# Single-residue changes to a minibinder for the chaperone NapD

The target is the chaperone NapD from Pseudomonadota.

Target sequence: MNICGVLVHARPGQAASVRARMKALPGVEIHRETPEGRFVVTVEDLPGVDVAETVLALHRLPGVLTAALVYHHFEPDPENEDAPVKA

Starting binder sequence: SFAEEVSSAYEILRFAVEAGVPPSTIVFIAKMLLRYFEREAGDSPERKRKVREFRRLYEAIRDGDPPEAVREFFARQ

Predicted starting complex, target first:
Amino acid sequence: MNICGVLVHARPGQAASVRARMKALPGVEIHRETPEGRFVVTVEDLPGVDVAETVLALHRLPGVLTAALVYHHFEPDPENEDAPVKA
Amino acid sequence: SFAEEVSSAYEILRFAVEAGVPPSTIVFIAKMLLRYFEREAGDSPERKRKVREFRRLYEAIRDGDPPEAVREFFARQ
């Protein structure tokens, strides 16, 4: 499973509509928003939706100036990701 | 449009290089964007041509130094 950190820059005055549109996208979570219309979001893989498709959708949302990938995390195969507290 | 989506993908790659993300991240996103475009091109000859151009960038990224490959590709545009 892939998780990407994305910095989204919205046009001034369009931050509310961009926020609503991002919340409607599967796999997008907003962590921070600034007064100038910048959002720190994470994007993760979902069944049938790859992170790249979602990042492209973020870049093309109405009112979005850019969607800059600033972080990428890949979770390993399931046999390697389980909680260590069990052992 | 498809052409606009491809243009956005080039911008995503250029901005990722400017942001200084790790080379493995550049390879990752280029590979996944290529996969998406190969699926969306279908049988359209014009779309396939755009995908082949993007694939050349991906191969340069994969086989070389990803930030430099991206910069060189844009310098030739």
């Amino acid at each position: 499973m892939n998780i990407c950190g994305v910095l989204v820059h919205a046009r001034p005055g369009q931050a509310a509509s961009v926020r609503a549109r991002m919340k409607a996208l599967p796999g997008v979570e907003i962590h921070r928003e600034t007064p100038e219309g910048r959002f720190v979001v994470t994007v993760e893989d979902l069944p049938g939706v790859d992170v790249a498709e979602t990042v492209l959708a973020l870049h093309r949302l109405p009112g979005v100036l850019t969607a800059a990938l600033v972080y990428h995390h890949f979770e390993p195969d399931p046999e390697n990701e389980d909680a260590p507290v069990k052992a | 449009s498809f052409a606009e989506e491809v243009s956005s993908a080039y911008e995503i790659l250029r901005f990722a290089v400017e942001a200084g993300v790790p080379p493995s991240t550049i390879v990752f996103i280029a590979k996944m964007l290529l996969r998406y475009f190969e699926r969306e091109a279908g049988d359209s000859p014009e779309r396939k041509r755009k995908v082949r151009e993007f694939r050349r960038l991906y191969e340069a990224i994969r086989d070389g130094d990803p930030p430099e490959a991206v910069r060189e590709f844009f310098a030739r545009q």

All structures and binding outcomes described here are computed, and none has been measured.

## Alanine 16 to serine

Ala16 lies in the binder's first helix and has no reliable contacts, because the starting design cannot be placed confidently on NapD. With serine here, computed binding goes up sharply, and this variant becomes the baseline. The new hydroxyl forms a hydrogen bond to the backbone of the target's Leu69. Strand backbone offers polar groups in fixed positions, so this bond probably helps to locate the helix.

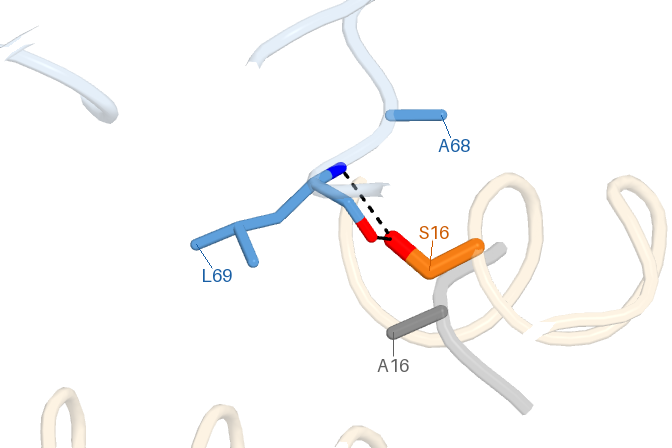
Alanine 16 to serine beside the target's Ala68 and Leu69, with the old side chain gray, the new one orange and target residues blue. The close-ups each come from a single predicted structure, whose polar contacts are dashed; a bond that most other predictions lack is treated as absent in the text.

## Glutamate 5 to phenylalanine

Early in the first helix, Glu5 rests against the target's Leu56. The phenylalanine variant is predicted to bind much more weakly and is set aside. Its ring touches both Leu56 and Arg60 on NapD, while the binder's Phe28 loses the target's Asn2. Removing a negative charge near Arg60 may cost more than the added packing returns.

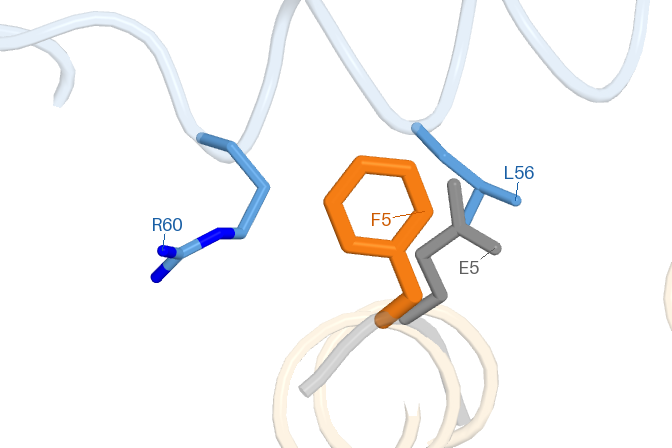
Glutamate 5 to phenylalanine, with the target's Leu56 and Arg60.

## Serine 16 to aspartate

The binder's Ser16 supplies the hydrogen bond to the target's Leu69 backbone. Aspartate makes binding far less likely, by the model, so serine stays. No dependable pose remains. A carboxylate normally cannot donate a hydrogen bond and is costly to bury, and either property could explain the loss.

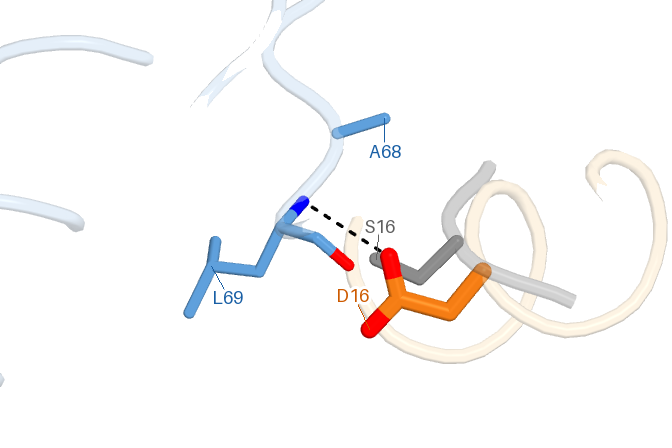
Serine 16 to aspartate, near the target's Ala68 and Leu69.

## Isoleucine 29 to tryptophan

From the binder's second helix, Ile29 packs against the target's Leu69. Tryptophan is predicted to destabilize the complex and is not kept. It reaches the target's Cys4, Val51 and His72 as well as Leu69, but contacts shift elsewhere: some form, while the binder's Phe15 and Phe28 lose partners. The large ring may displace its neighbors.

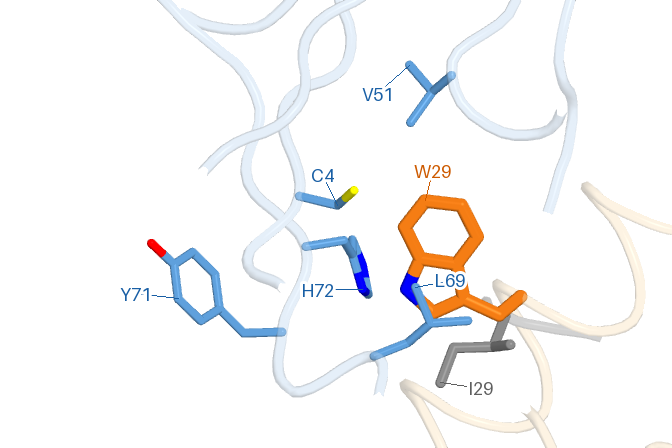
Isoleucine 29 to tryptophan, among the target's Cys4, Val51, Leu69, Tyr71 and His72.

## Glutamate 4 to aspartate

Glu4, in the first helix, forms a salt bridge with the target's Arg60. Shortening it to aspartate leaves computed binding about level, and the baseline stands. The bridge survives, suggesting that either acid can reach the flexible arginine.

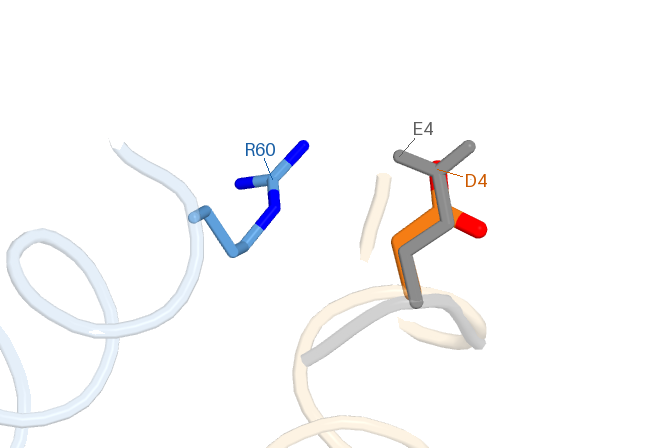
Glutamate 4 to aspartate, opposite the target's Arg60.

## Phenylalanine 15 to aspartate

Phe15 of the first helix lies on the target's strand residues Thr66 and Ala68. The aspartate variant is predicted to bind more tightly and becomes the baseline. Asp15 keeps both contacts and adds a hydrogen bond to the backbone of NapD's Ala67. Elsewhere, the binder's Phe28 trades the target's Asn2 for Phe74, and its Met32 leaves the target's Val51. An exposed backbone amide plausibly suits a carboxylate better than a ring that cannot pair with it.

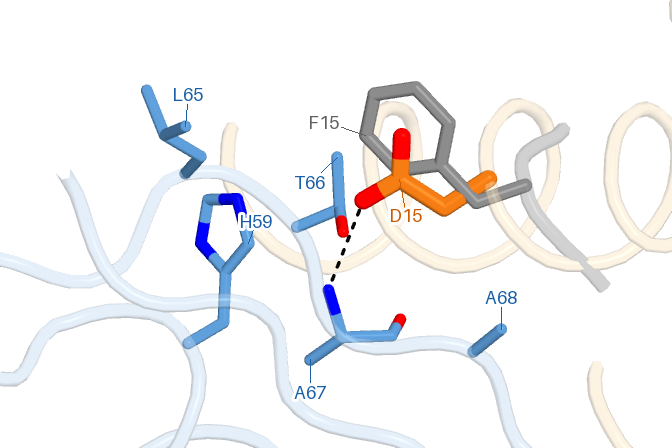
Phenylalanine 15 to aspartate, with the target's His59, Leu65, Thr66, Ala67 and Ala68.

## Alanine 19 to phenylalanine

Near the end of the first helix, Ala19 only grazes the target's Ala68. Phenylalanine makes little difference to computed binding, so alanine remains. The ring does reach Leu7 and Val70 on NapD, and these contacts alone do not explain why nothing is gained.

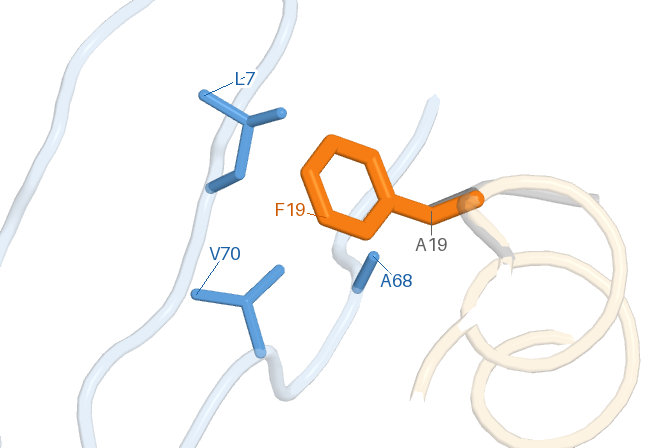
Alanine 19 to phenylalanine, beside the target's Leu7, Ala68 and Val70.

## Glutamate 11 to leucine

The first helix's Glu11 both packs against the target's His59 and hydrogen-bonds to it. With leucine, the binder is about as likely to bind, by the model, and the baseline is unchanged. Only the packing persists, so the bond may contribute little, or the hydrophobic side chain may compensate.

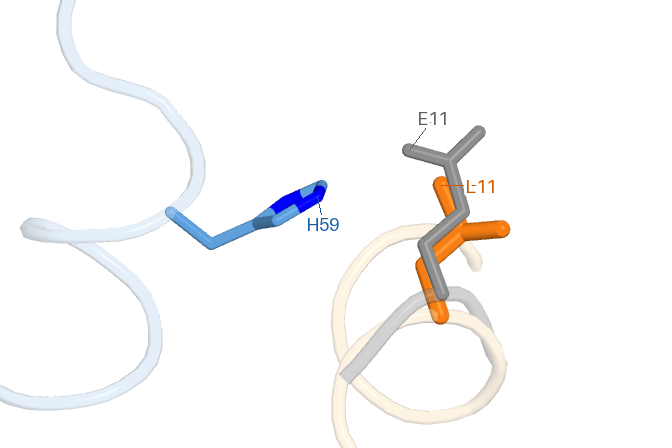
Glutamate 11 to leucine, against the target's His59.

## Phenylalanine 28 to serine

In the second helix, Phe28 contacts the target's His72 and Phe74. Serine is predicted to leave the stability of the complex much as it was, and is not adopted. It loses Phe74 but still touches His72 and now hydrogen-bonds to it. The binder's Ile12, Thr25 and Met32 also gain contacts, which may help offset the missing ring.

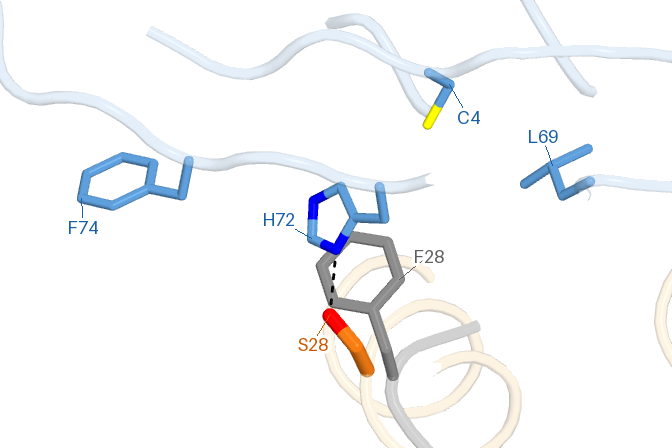
Phenylalanine 28 to serine, with the target's Cys4, Leu69, His72 and Phe74.

## Phenylalanine 37 to tryptophan

Further along the second helix, Phe37 meets the target's Leu56. Computed binding goes down steeply with tryptophan, and phenylalanine is retained. Trp37 still touches Leu56, while the binder's Phe28 loses the target's Phe74. So small a difference hardly explains the drop, though the larger ring may fit poorly between the binder's helices.

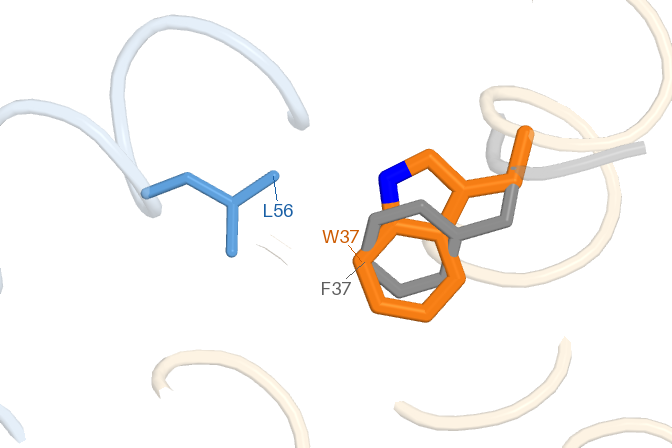
Phenylalanine 37 to tryptophan, next to the target's Leu56.

## Isoleucine 12 to phenylalanine

Midway along the first helix, Ile12 sits against the target's helical residues Val55, Leu56 and His59. Phenylalanine is predicted to destabilize the complex severely and is discarded. The ring leaves Leu56 and extends to the target's Ala67, Ala68 and Leu69. The binder's Asp15 gains a hydrogen bond to His59, but its Ser8 loses that histidine and its Glu5 loses Leu56. The added bulk probably levers the start of the helix away from NapD.

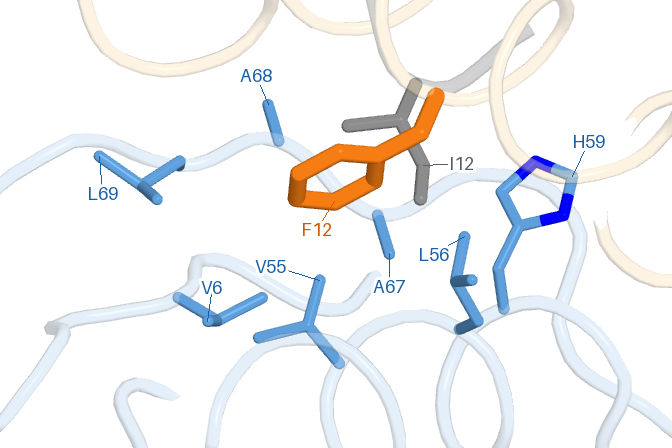
Isoleucine 12 to phenylalanine, among the target's Val6, Val55, Leu56, His59, Ala67, Ala68 and Leu69.

## Alanine 9 to isoleucine

Ala9, also in the first helix, makes only glancing contact with the target's Leu56. The isoleucine variant is much less likely to bind, by the model, and is dropped. Ile9 packs on Leu56, while the binder's Glu5 leaves that leucine for a salt bridge with the target's Arg60. Among other shifts, the binder's Asp15 loses its backbone hydrogen bond. A branched side chain may need more room than this site allows.

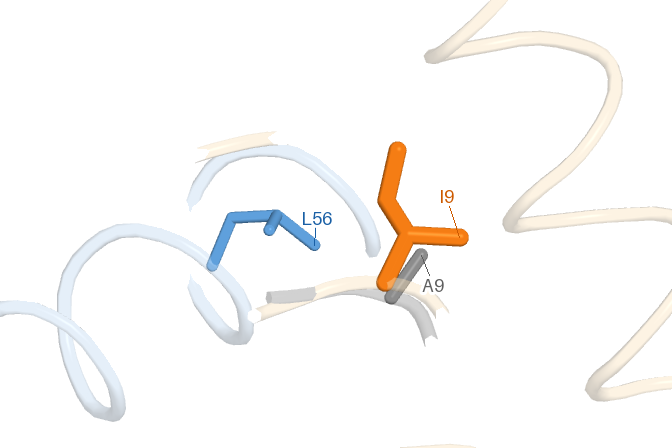
Alanine 9 to isoleucine, facing the target's Leu56.

## Threonine 25 to valine

Thr25, early in the second helix, brushes the target's Leu69 and His72. Computed binding hardly moves with valine, so threonine stays. Val25 only skims the target from Leu69 to His72, and the binder's Phe28 loses the target's Phe74. The two side chains are similar in shape, and the hydroxyl appears dispensable.

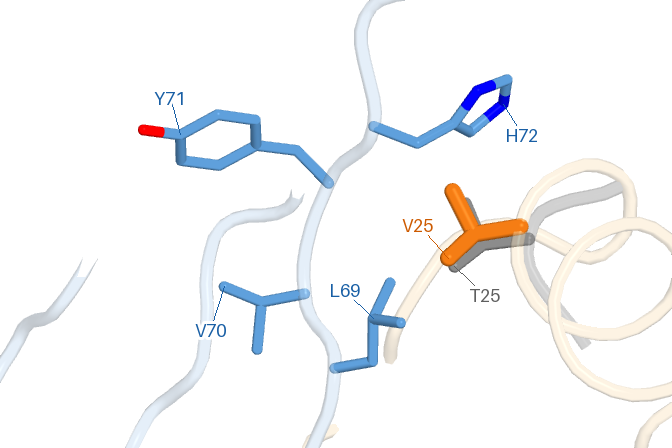
Threonine 25 to valine, alongside the target's Leu69, Val70, Tyr71 and His72.

## Leucine 33 to phenylalanine

Leu33 of the second helix packs against the target's Leu56. Phenylalanine is predicted to stabilize the complex, and this variant becomes the baseline. The ring keeps Leu56 and adds the target's Ala52, with no contacts lost elsewhere. It likely fills space left open beside the small alanine.

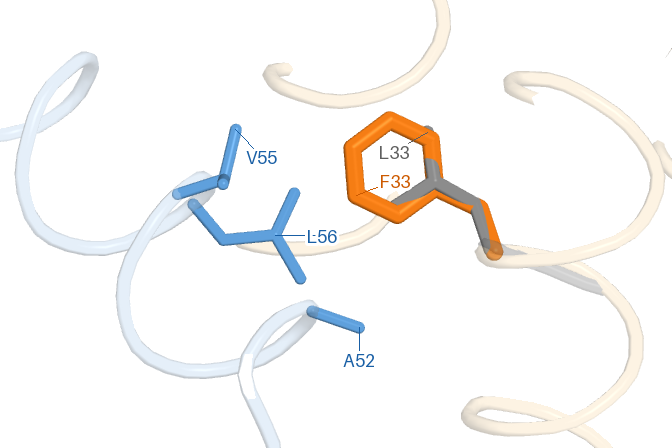
Leucine 33 to phenylalanine, with the target's Ala52, Val55 and Leu56.

## Glutamate 11 to aspartate

The binder's Glu11 still packs and hydrogen-bonds with the target's His59. The aspartate variant is predicted to bind about as tightly, and glutamate is kept. Like leucine, aspartate retains only the packing. That both are tolerated suggests the hydrogen bond matters little.

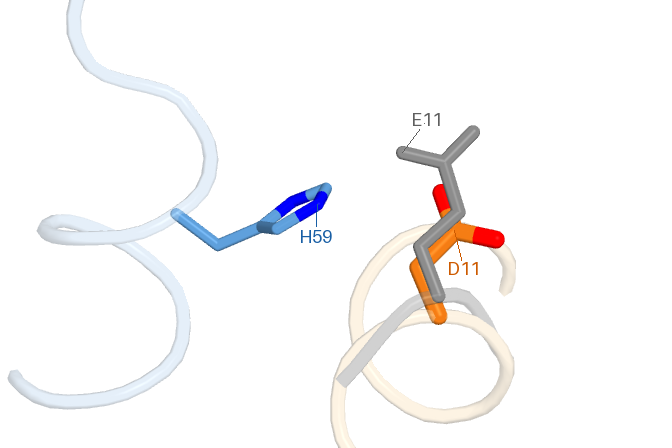
Glutamate 11 to aspartate, beside the target's His59.

## Serine 16 to aspartate, alongside Asp15 and Phe33

In the present baseline, Ser16 remains bonded to the target's Leu69 backbone. Computed binding goes down greatly with aspartate, and the change is rejected. The binder adopts a different pose, in which Asp16 forms a salt bridge with the target's Arg32. Evidently the intervening changes do not make the original site hospitable to an acid at this position.

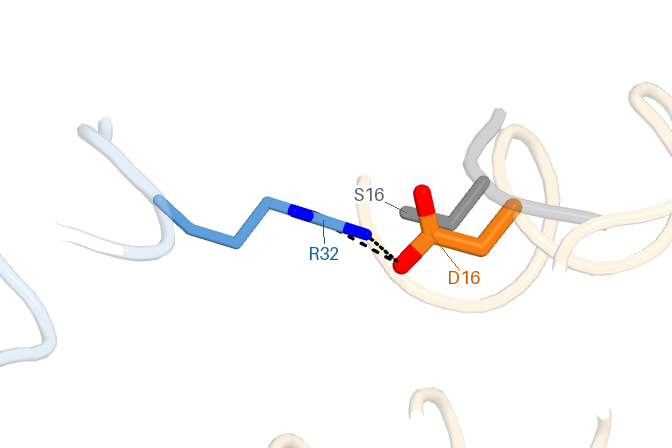
Serine 16 to aspartate near the target's Arg32, with the old binder superimposed on the new pose.

## The resulting design

The best design carries three changes: alanine 16 to serine, phenylalanine 15 to aspartate and leucine 33 to phenylalanine. It is predicted to bind far more tightly than the starting design, with a confidently modelled interface.

Final binder sequence: SFAEEVSSAYEILRDSVEAGVPPSTIVFIAKMFLRYFEREAGDSPERKRKVREFRRLYEAIRDGDPPEAVREFFARQ

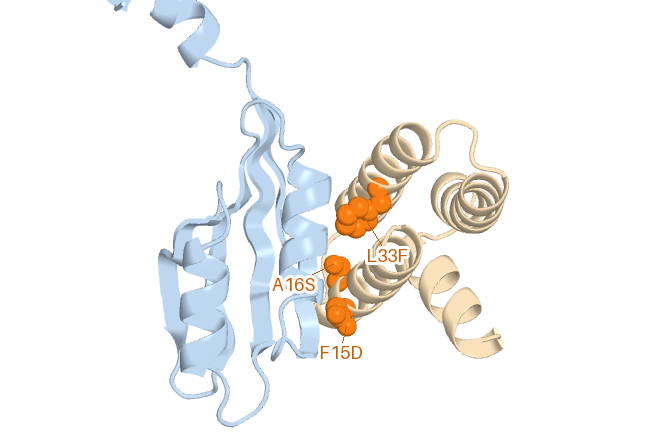
The final complex, with the target pale blue, the binder pale orange and side chains that differ from the start as orange spheres.

## What NapD wants from a binder

The predictions favor polar side chains that pair with NapD's strand backbone: serine at binder position 16 for the target's Leu69, and aspartate at 15 for its Ala67. Beside these, they favor closely fitted hydrophobic packing. The binder's Ile12, Phe33 and Phe37 gather around the target's Leu56, with Tyr36 also in contact, while its Ile29 covers the target's Leu69.

At the margins, the binder's Glu4 and Arg39 form salt bridges with the target's Arg60 and Asp50, and its Ser8 hydrogen-bonds to the target's His59. Binder positions 4, 11, 19, 25 and 28 tolerate the replacements tried.

The predictions disfavor aspartate at binder position 16, phenylalanine in place of Glu5, and the bulkier side chains tried at 9, 12, 29 and 37. Extra size helps computed binding only at 33, where it adds a contact without displacing others.